# Tuning a nanobody against enhancer of rudimentary homolog

The target is enhancer of rudimentary homolog from Galdieria, possibly one domain of it.

Target sequence: MGFSPVLVLVQWNRNKSSKTFYEYPSLEEALQGLCSWYENQLRQVQPHLVRIRYEANDLLHFLQQLTQLECLLYDSREGKYIPYGKEWIKQRMLGFLTRKANMK

Starting nanobody: QVQLQESGGGLVEAGGSLRLSCLGSGLFDILFYTGWFRQAPGKEREFVASILIFARITNYADSVKGRFTISRDNAKNTVYLQMSSLKPEDTAVYYCAGKAFFSDLVWGQGTQVTVSS

Predicted starting complex, target first:
Amino acid sequence: MGFSPVLVLVQWNRNKSSKTFYEYPSLEEALQGLCSWYENQLRQVQPHLVRIRYEANDLLHFLQQLTQLECLLYDSREGKYIPYGKEWIKQRMLGFLTRKANMK
Amino acid sequence: QVQLQESGGGLVEAGGSLRLSCLGSGLFDILFYTGWFRQAPGKEREFVASILIFARITNYADSVKGRFTISRDNAKNTVYLQMSSLKPEDTAVYYCAGKAFFSDLVWGQGTQVTVSS
């Protein structure tokens, strides 16, 4: 059984049945995954748009509205996942979006 | 949870104007999407207008562009549809809709708009 370096725990809304988790091979891919969640939600209400446009603050607002959001990074020295909360994730997301904008 | 309630429908002459209101209760600010749909007798419910991402992006059906304006006042938990240059073809029950992330659309009960010629 393989392990994932990053787990993202999320509760989408107040309904406890909306709790789930996602596995990612890296923090960068986890942050991209969060962007994709948001983009997919936008696409569901605008199915005719070819390109989805949003600003960084829109994405951060999306993350803030999630009932729960935690990023668990595997620490091989301790043999366990270290949890990081919503504010930490938002700060890393800002850095990620900045790097992504500079590459294009 | 959010509940939506429309108001402001009624009878209006062709060429006239009408403003619909959609009041949200509960956690209105979690709705990233709010919009208006309408359903005429014997027809499918159709899209009219929407506001996405805190009133930054608006969309309109081609049939209402230039005549209808959607707006959202977050302080009042209300979405508006200002209708002008009304036509008999605009006669329908108008529904307010909203969506939070990873949830189904929430619908109001509807308000009747009747445009006489």
């Amino acid at each position: 059984m393989g392990f994932s370096p990053v787990l993202v725990l999320v509760q989408w809304n107040r309904n406890k049945s909306s709790k789930t988790f996602y596995e990612y091979p890296s923090l960068e891919e986890a942050l991209q995954g969060l962007c994709s969640w948001y983009e997919n939600q936008l696409r569901q209400v605008q199915p005719h748009l070819v390109r989805i446009r949003y600003e960084a603050n829109d994405l951060l607002h999306f993350l803030q509205q999630l009932t729960q959001l935690e990023c668990l990074l595997y620490d091989s020295r301790e043999g366990k996942y270290i949890p990081y909360g919503k504010e930490w994730i938002k700060q890393r997301m800002l850095g990620f979006l900045t790097r992504k904008a500079n590459m294009k | 949870q959010v509940q939506l309630q429309e108001s402001g429908g009624g009878l209006v002459e062709a060429g006239g104007s009408l403003r619909l209101s959609c009041l949200g209760s509960g956690l209105f600010d979690i709705l990233f999407y709010t919009g208006w749909f309408r359903q005429a007798p014997g027809k499918e419910r159709e899209f009219v207008a929407s506001i996405l991402i805190f009133a930054r992006i608006t969309n309109y059906a081609d049939s209402v562009k230039g005549r209808f304006t959607i707006s959202r006042d977050n302080a009042k938990n209300t979405v508006y549809l200002q209708m002008s240059s009304l036509k008999p073809e605009d006669t329908a029950v108008y529904y307010c809709a909203g969506k939070a992330f990873f949830s189904d659309l929430v619908w109001g009960q509807g308000t009747q708009v009747t445009v006489s010629s």

The structures, contacts and effects below are what a structure prediction model expects; nothing was measured, and real binding may differ.

## 1. Phenylalanine 102 to tyrosine

Counting straight along the chain, Phe102 is in the nanobody's CDR3. It packed against the target's Trp12, Gln41 and Phe62, and its backbone hydrogen-bonded to Gln41. The swap adds a hydroxyl to the ring.

The Phe102Tyr variant's predicted affinity for the target increased, so it became the working design. In the model, Tyr102 kept all those contacts, reached the target's Leu66 and added a backbone hydrogen bond to Asn13. The likely reason is that tyrosine keeps the aromatic ring while tolerating polar surroundings better.

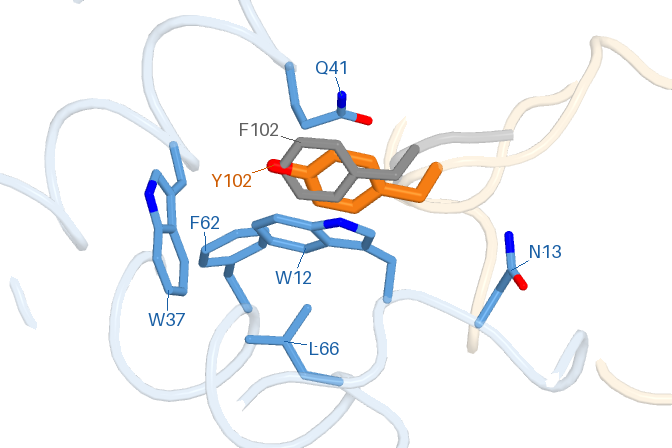
Close-up of phenylalanine 102 to tyrosine, old side chain gray, new one orange, with the target's Trp12, Asn13, Trp37, Gln41, Phe62 and Leu66 in blue. Here and below, any dashes link polar atoms that lie close in one sampled model; the text follows the consensus of the predictions, so the two can differ.

## 2. Phenylalanine 54 to histidine, with alanine 55 to serine

Both positions are in CDR2. Phe54 packed on the target's His61, while Ala55 had no steady contact with the target.

In the double variant, the bond with the target is predicted to be stronger than in the working design, and both swaps were carried forward. His54 still packed on His61. Ser55 now touched the target's Glu55 and hydrogen-bonded to Asp58 through both its side chain and its backbone. Small polar serine probably suits this acidic patch better than alanine, but the whole pose shifted, and the pair can't be split into separate contributions.

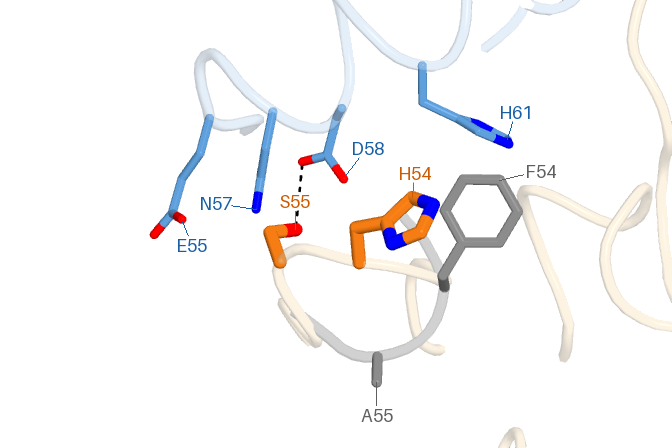
Close-up of phenylalanine 54 to histidine and alanine 55 to serine, the old binder laid onto the new pose, with the target's Glu55, Asn57, Asp58 and His61.

## 3. Leucine 52 to tryptophan, with tyrosine 102 to methionine

Leu52, in CDR2, packed on the target's Asp58. Tyr102 sat against Trp12, Gln41 and Phe62, with its backbone bonded to Gln41.

In silico, this pair of swaps should lower affinity for the target, and by a lot. The working design stayed as it was. The model gave no trustworthy placement for the variant, so there are no new contacts to interpret. Tryptophan's bulk and the loss of the ring at 102 are both plausible culprits, and this trial can't choose between them.

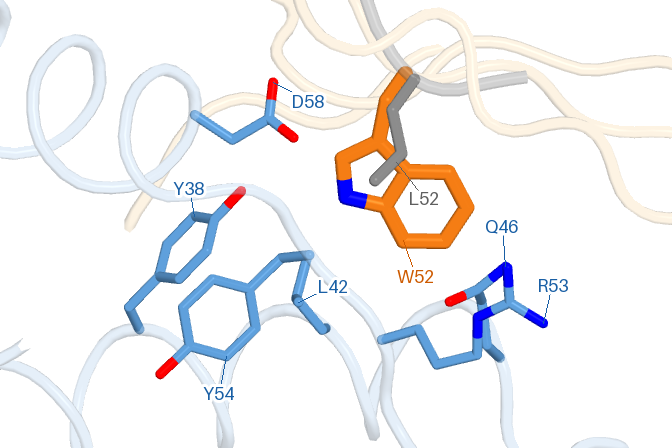
Close-up of leucine 52 to tryptophan, with the target's Tyr38, Leu42, Gln46, Arg53, Tyr54 and Asp58.

## 4. Isoleucine 57 to glutamine

Ile57, in CDR2, packed on the target's Arg53, Tyr54 and Glu55. This swap trades a greasy side chain for a polar one.

Isoleucine 57 to glutamine, compared with the working design, is predicted to preserve affinity for the target, and it was not carried forward. Gln57 dropped the old packing and hydrogen-bonded to the target's Gln46. Nearby, Thr58 and Asn59 lost their hydrogen bonds to Arg53, and Ser55 lost its contact with Glu55. The polar gain probably just offset what was given up.

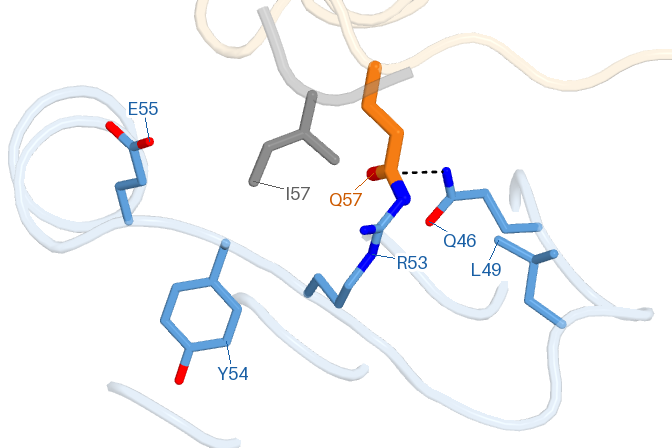
Close-up of isoleucine 57 to glutamine, with the target's Gln46, Leu49, Arg53, Tyr54 and Glu55.

## 5. Serine 103 to glutamate

Ser103 follows Tyr102 in CDR3 and had no steady contact with the target. Glutamate is longer and negatively charged.

The Ser103Glu variant's grip on the target is predicted to be tighter than before, and the swap joined the working design. Glu103 itself only grazed the target's Asn13. Next door, Tyr102 was again seen touching Leu66 and bonding to Asn13 through its backbone. A longer polar side chain may simply suit polar Asn13, though so light a touch explains little of the gain.

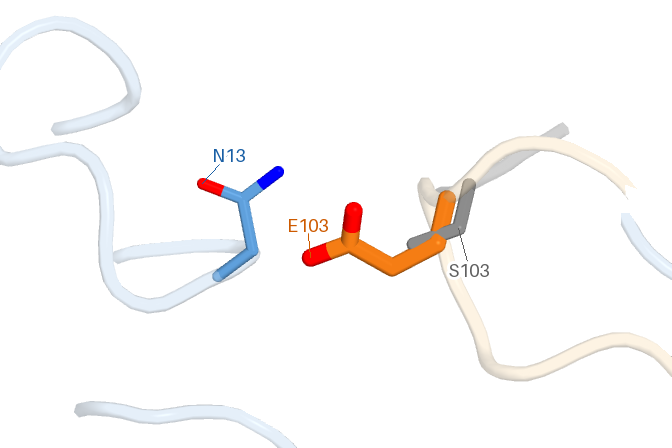
Close-up of serine 103 to glutamate, with the target's Asn13.

## 6. Phenylalanine 101 to asparagine, with tyrosine 102 to valine

These are CDR3 neighbors. Phe101 packed on the target's Tyr38, Gln41, Phe62 and Gln65. Tyr102 covered Trp12, Gln41, Phe62 and Leu66, with backbone bonds to Asn13 and Gln41.

On the matter of this double swap, binding is predicted to suffer badly, and the working design was kept. Asn101 made a hydrogen bond to the backbone of Trp12 but lost all of Phe101's packing. Val102 kept only Trp12 and Gln41, without the backbone bonds. Losing two aromatic rings from a greasy area likely hurt, but the trial doesn't say which loss mattered more.

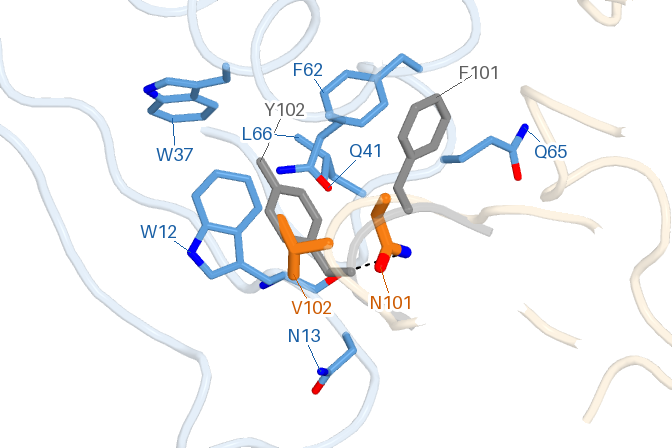
Close-up of tyrosine 102 to valine and phenylalanine 101 to asparagine, with the target's Trp12, Asn13, Trp37, Gln41, Phe62, Gln65 and Leu66.

## 7. Threonine 34 to valine, with isoleucine 57 to glutamine

Thr34, in CDR1, had no steady contact with the target. Ile57 packed on Arg53 and Tyr54. The glutamine swap returned here on a background that now included Glu103.

The double variant's predicted affinity for the target increased, and both swaps were carried forward. Val34 still didn't touch the target. Gln57 again bonded to Gln46, while His54 gained a hydrogen bond to Asp58, Lys99 gained one to Gln44, and Glu103 packed on Asn13. Some contacts made by Ile53 and Ser55 disappeared. Glutamine 57 alone had looked neutral in the earlier design, so the gain could come from Val34, the new background or the combination.

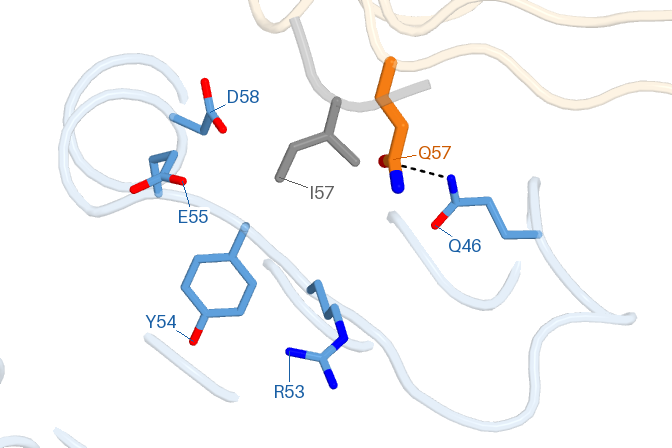
Close-up of isoleucine 57 to glutamine, with the target's Gln46, Arg53, Tyr54, Glu55 and Asp58.

## 8. Tyrosine 33 to phenylalanine, with tyrosine 102 to alanine

Tyr33, in CDR1, packed on the target's Val45. Tyr102 still held Trp12, Gln41, Phe62 and Leu66, plus its backbone bonds to Asn13 and Gln41.

In the double variant, the bond with the target is predicted to be far weaker than in the working design, which stayed put. Phe33 still packed on Val45. Ala102 kept Trp12 and the backbone bond to Gln41, but lost Phe62, Leu66 and Asn13. Alanine is probably too small to fill tyrosine's place, though two swaps were made at once.

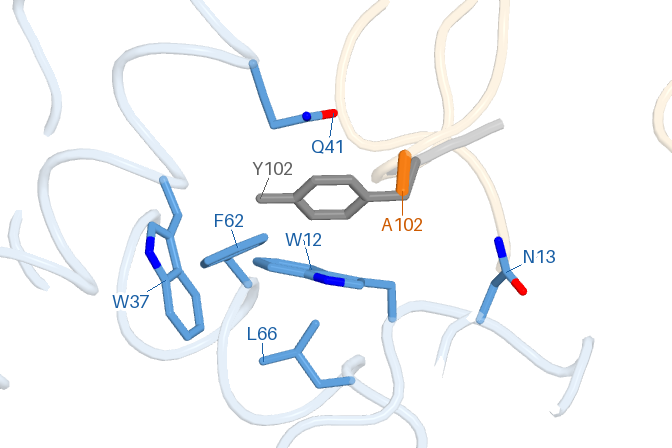
Close-up of tyrosine 102 to alanine, with the target's Trp12, Asn13, Trp37, Gln41, Phe62 and Leu66.

## 9. Tyrosine 102 to leucine

This swap tested position 102 alone, starting from the same tyrosine contacts. Leucine is greasy and fairly large but has no ring.

In silico, tyrosine 102 to leucine should lower affinity for the target by a wide margin, so the working design didn't change. Leu102 kept Trp12 and the backbone bond to Gln41, but not Phe62, Leu66 or Asn13. The CDR2 hydrogen bonds from His54 and Gln57 vanished too. Greasiness alone doesn't seem to replace the aromatic ring.

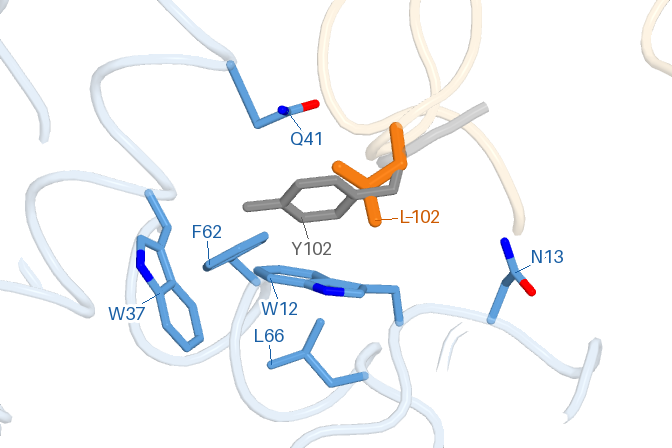
Close-up of tyrosine 102 to leucine, with the target's Trp12, Asn13, Trp37, Gln41, Phe62 and Leu66.

## 10. Lysine 99 to glutamine, with glutamate 103 to arginine

Both are in CDR3. Lys99 hydrogen-bonded to the target's Gln44 and packed on Val45. Glu103 packed on Asn13.

This pair, compared with the working design, is predicted to reduce affinity for the target greatly, and it was dropped. The model couldn't settle on a reliable pose, so no contacts can be read. Lysine lost its charge and glutamate had its charge reversed; either change might matter.

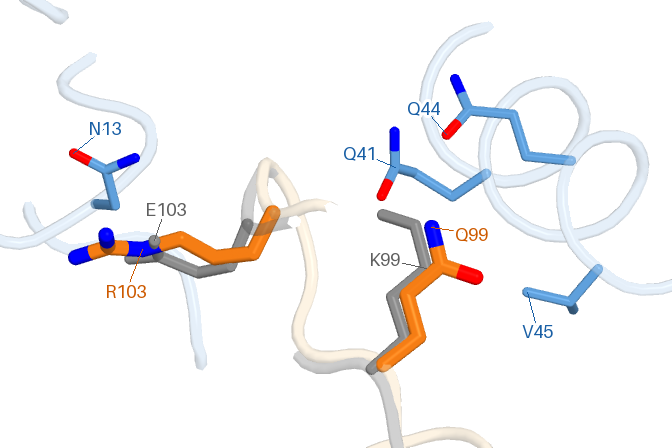
Close-up of lysine 99 to glutamine and glutamate 103 to arginine, the variant laid onto the earlier design's pose, with the target's Asn13, Gln41, Gln44 and Val45.

## 11. Aspartate 29 to phenylalanine, with asparagine 59 to lysine

Asp29, in CDR1, lightly touched the target's Gln65. Asn59, at the far end of CDR2, brushed Gln46 and Leu49.

The double variant's grip on the target is predicted to be looser than before, and the working design was retained. Phe29 still grazed Gln65, while Lys59 moved its light touch to His48. These small changes don't explain the loss or show which swap caused it.

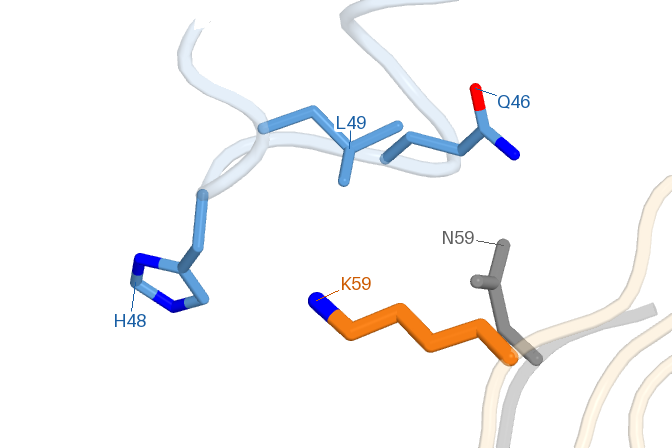
Close-up of asparagine 59 to lysine, with the target's Gln46, His48 and Leu49.

## 12. Tyrosine 102 to arginine

Position 102 came up again, with tyrosine's contacts as before. Arginine is long and positively charged.

On the matter of tyrosine 102 to arginine, binding is predicted to suffer severely, so tyrosine stayed. Arg102 still packed on Trp12, kept the backbone bond to Gln41 and found a new hydrogen bond to the target's Tyr22. It lost Phe62, Leu66 and Asn13. A charged side chain is likely a poor stand-in for a ring beside greasy residues.

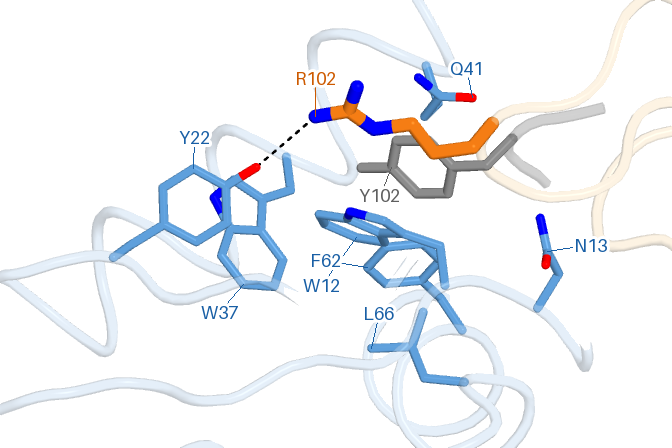
Close-up of tyrosine 102 to arginine, with the target's Trp12, Asn13, Tyr22, Trp37, Gln41, Phe62 and Leu66.

## 13. Tyrosine 33 to phenylalanine

Here the CDR1 swap from trial 8 was made alone. Tyr33 packed on Val45, and the swap removes only its hydroxyl.

The Tyr33Phe variant's predicted affinity for the target was maintained, and the working design kept its tyrosine. Phe33 packed on Val45 just as before, which suggests the ring matters more than the hydroxyl. It also makes the alanine at 102 the likelier cause of the loss in trial 8.

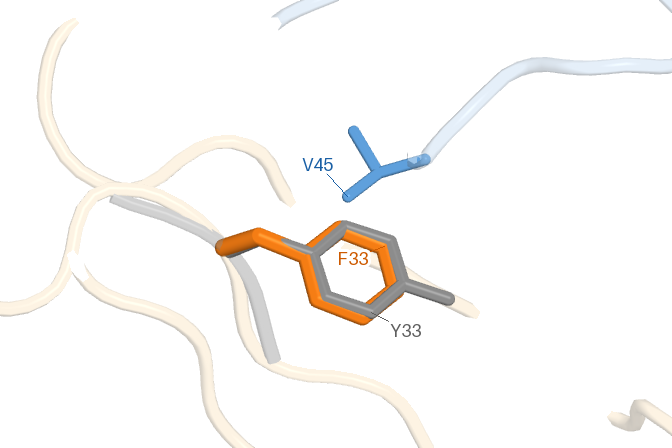
Close-up of tyrosine 33 to phenylalanine, with the target's Val45.

## 14. Asparagine 59 to glycine

Asn59 brushed the target's Gln46 and Leu49. Glycine has no side chain to do so.

In the Asn59Gly variant, the bond with the target is predicted to be about as strong as in the working design, which was left alone. Gly59 made no steady contact. Asparagine's light touch was probably contributing little.

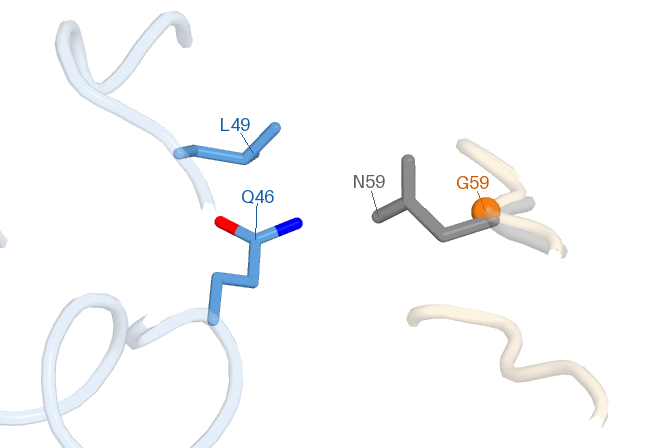
Close-up of asparagine 59 to glycine, with the target's Gln46 and Leu49.

## 15. Tyrosine 33 to alanine

Tyr33 still packed on Val45. This time the whole ring goes, not just the hydroxyl.

In silico, tyrosine 33 to alanine should lower affinity for the target sharply, and it was not kept. Ala33 still touched Val45, but the pose shifted: Phe32 moved from Val45 to Tyr38 and Leu42, and His54 and Gln57 lost their hydrogen bonds. Alanine probably leaves too much space where the ring had been.

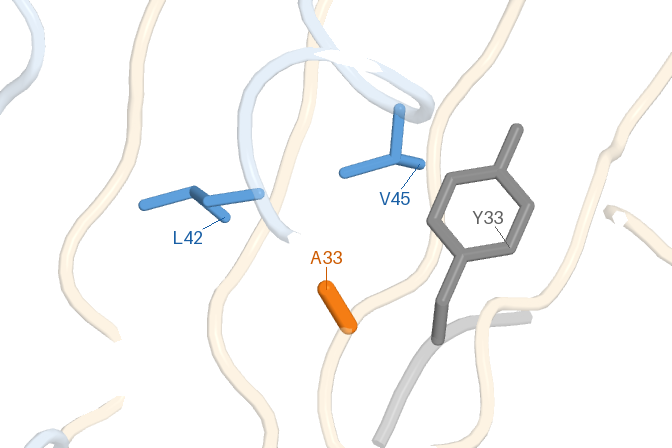
Close-up of tyrosine 33 to alanine, with the target's Leu42 and Val45.

## 16. Leucine 52 to arginine, with serine 55 to tyrosine

Both are in CDR2. Leu52 now packed on the target's Leu42, and Ser55 lightly touched Asp58.

This pair, compared with the working design, is predicted to reduce affinity for the target heavily, so it was rejected. Yet Arg52 still packed on Leu42 and bonded to the backbone of Arg53, and Tyr55 packed on Arg53, Tyr54, Glu55 and Asp58. His54 did lose its bond to Asp58, but the contacts as a whole don't account for so large a drop.

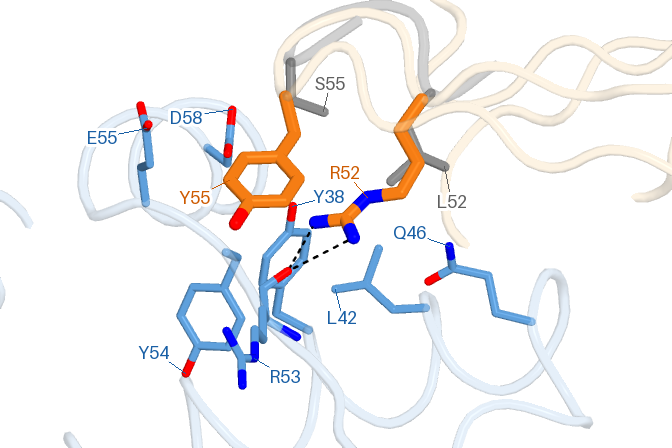
Close-up of leucine 52 to arginine and serine 55 to tyrosine, with the target's Tyr38, Leu42, Gln46, Arg53, Tyr54, Glu55 and Asp58.

## 17. Aspartate 29 to glutamate, with phenylalanine 101 to valine

Asp29 grazed Gln65. Phe101 packed on Tyr38, Gln41, Phe62 and Gln65.

The double variant's grip on the target is predicted to be much looser than before, and the working design held. Glu29 still grazed Gln65. Val101 kept Phe62 and Gln65 and reached Leu66, but lost Tyr38 and Gln41. Valine is smaller and has no ring, a likely weakness here, though the aspartate swap wasn't tested separately.

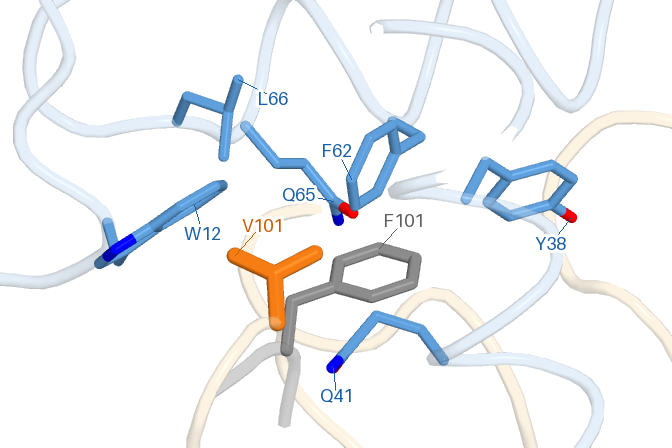
Close-up of phenylalanine 101 to valine, with the target's Trp12, Tyr38, Gln41, Phe62, Gln65 and Leu66.

## 18. Asparagine 59 to threonine

Asn59 was still only brushing Gln46 and Leu49.

On the matter of asparagine 59 to threonine, binding is predicted to be essentially unaffected, and asparagine remained. Thr59 kept a faint touch on Gln46 alone, consistent with a position at the edge of the interface.

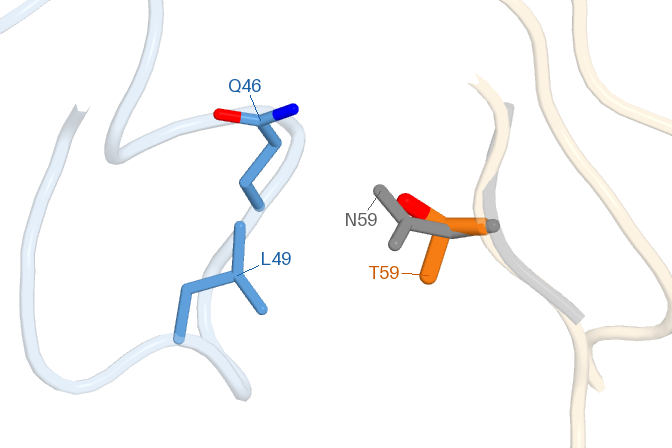
Close-up of asparagine 59 to threonine, with the target's Gln46 and Leu49.

## The final design

The overall best was the working design set in trial 7, predicted to bind far better than the starting nanobody. It carries Val34, His54, Ser55, Gln57, Tyr102 and Glu103.

Final nanobody: QVQLQESGGGLVEAGGSLRLSCLGSGLFDILFYVGWFRQAPGKEREFVASILIHSRQTNYADSVKGRFTISRDNAKNTVYLQMSSLKPEDTAVYYCAGKAFYEDLVWGQGTQVTVSS

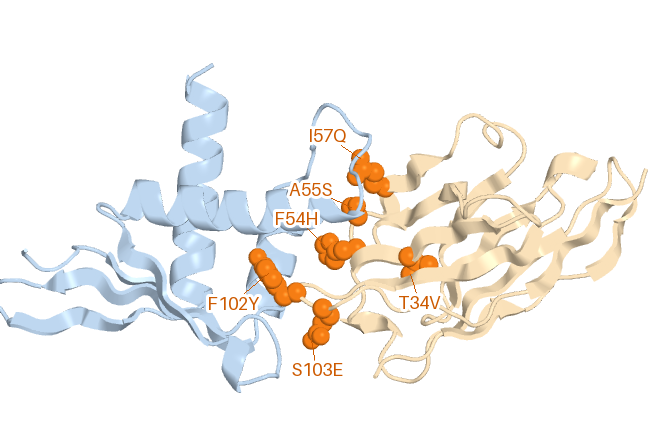
The whole final complex, target pale blue and binder pale orange, with the side chains that differ from the start shown as orange spheres.

## What this target wants from a binder

The predictions favor an aromatic side chain at CDR3 position 102, set among Trp12, Gln41, Phe62 and Leu66. Tyrosine beat phenylalanine, and leucine and arginine each failed alone. Alanine, valine and methionine failed in pairs. Phenylalanine looks right for neighboring 101, though asparagine and valine were only tried there alongside other swaps.

In CDR1, position 33 wants a ring against Val45: phenylalanine matched tyrosine, but alanine didn't. In CDR2, keep leucine at 52, with the caution that tryptophan and arginine were tested only in pairs. Histidine 54 with serine 55 suits the area around His61 and Asp58, while glutamine 57 is at least tolerated and offers a hydrogen bond to Gln46.

Glutamate is favored at 103, beside Asn13. Lysine 99 is worth keeping for its contacts with Gln44 and Val45, though its replacement was never isolated. Position 59 accepts glycine or threonine, so it is a poor place to look for gains. Above all, avoid trading the central rings for small, charged or merely greasy side chains, and don't assume that more contacts mean tighter predicted binding.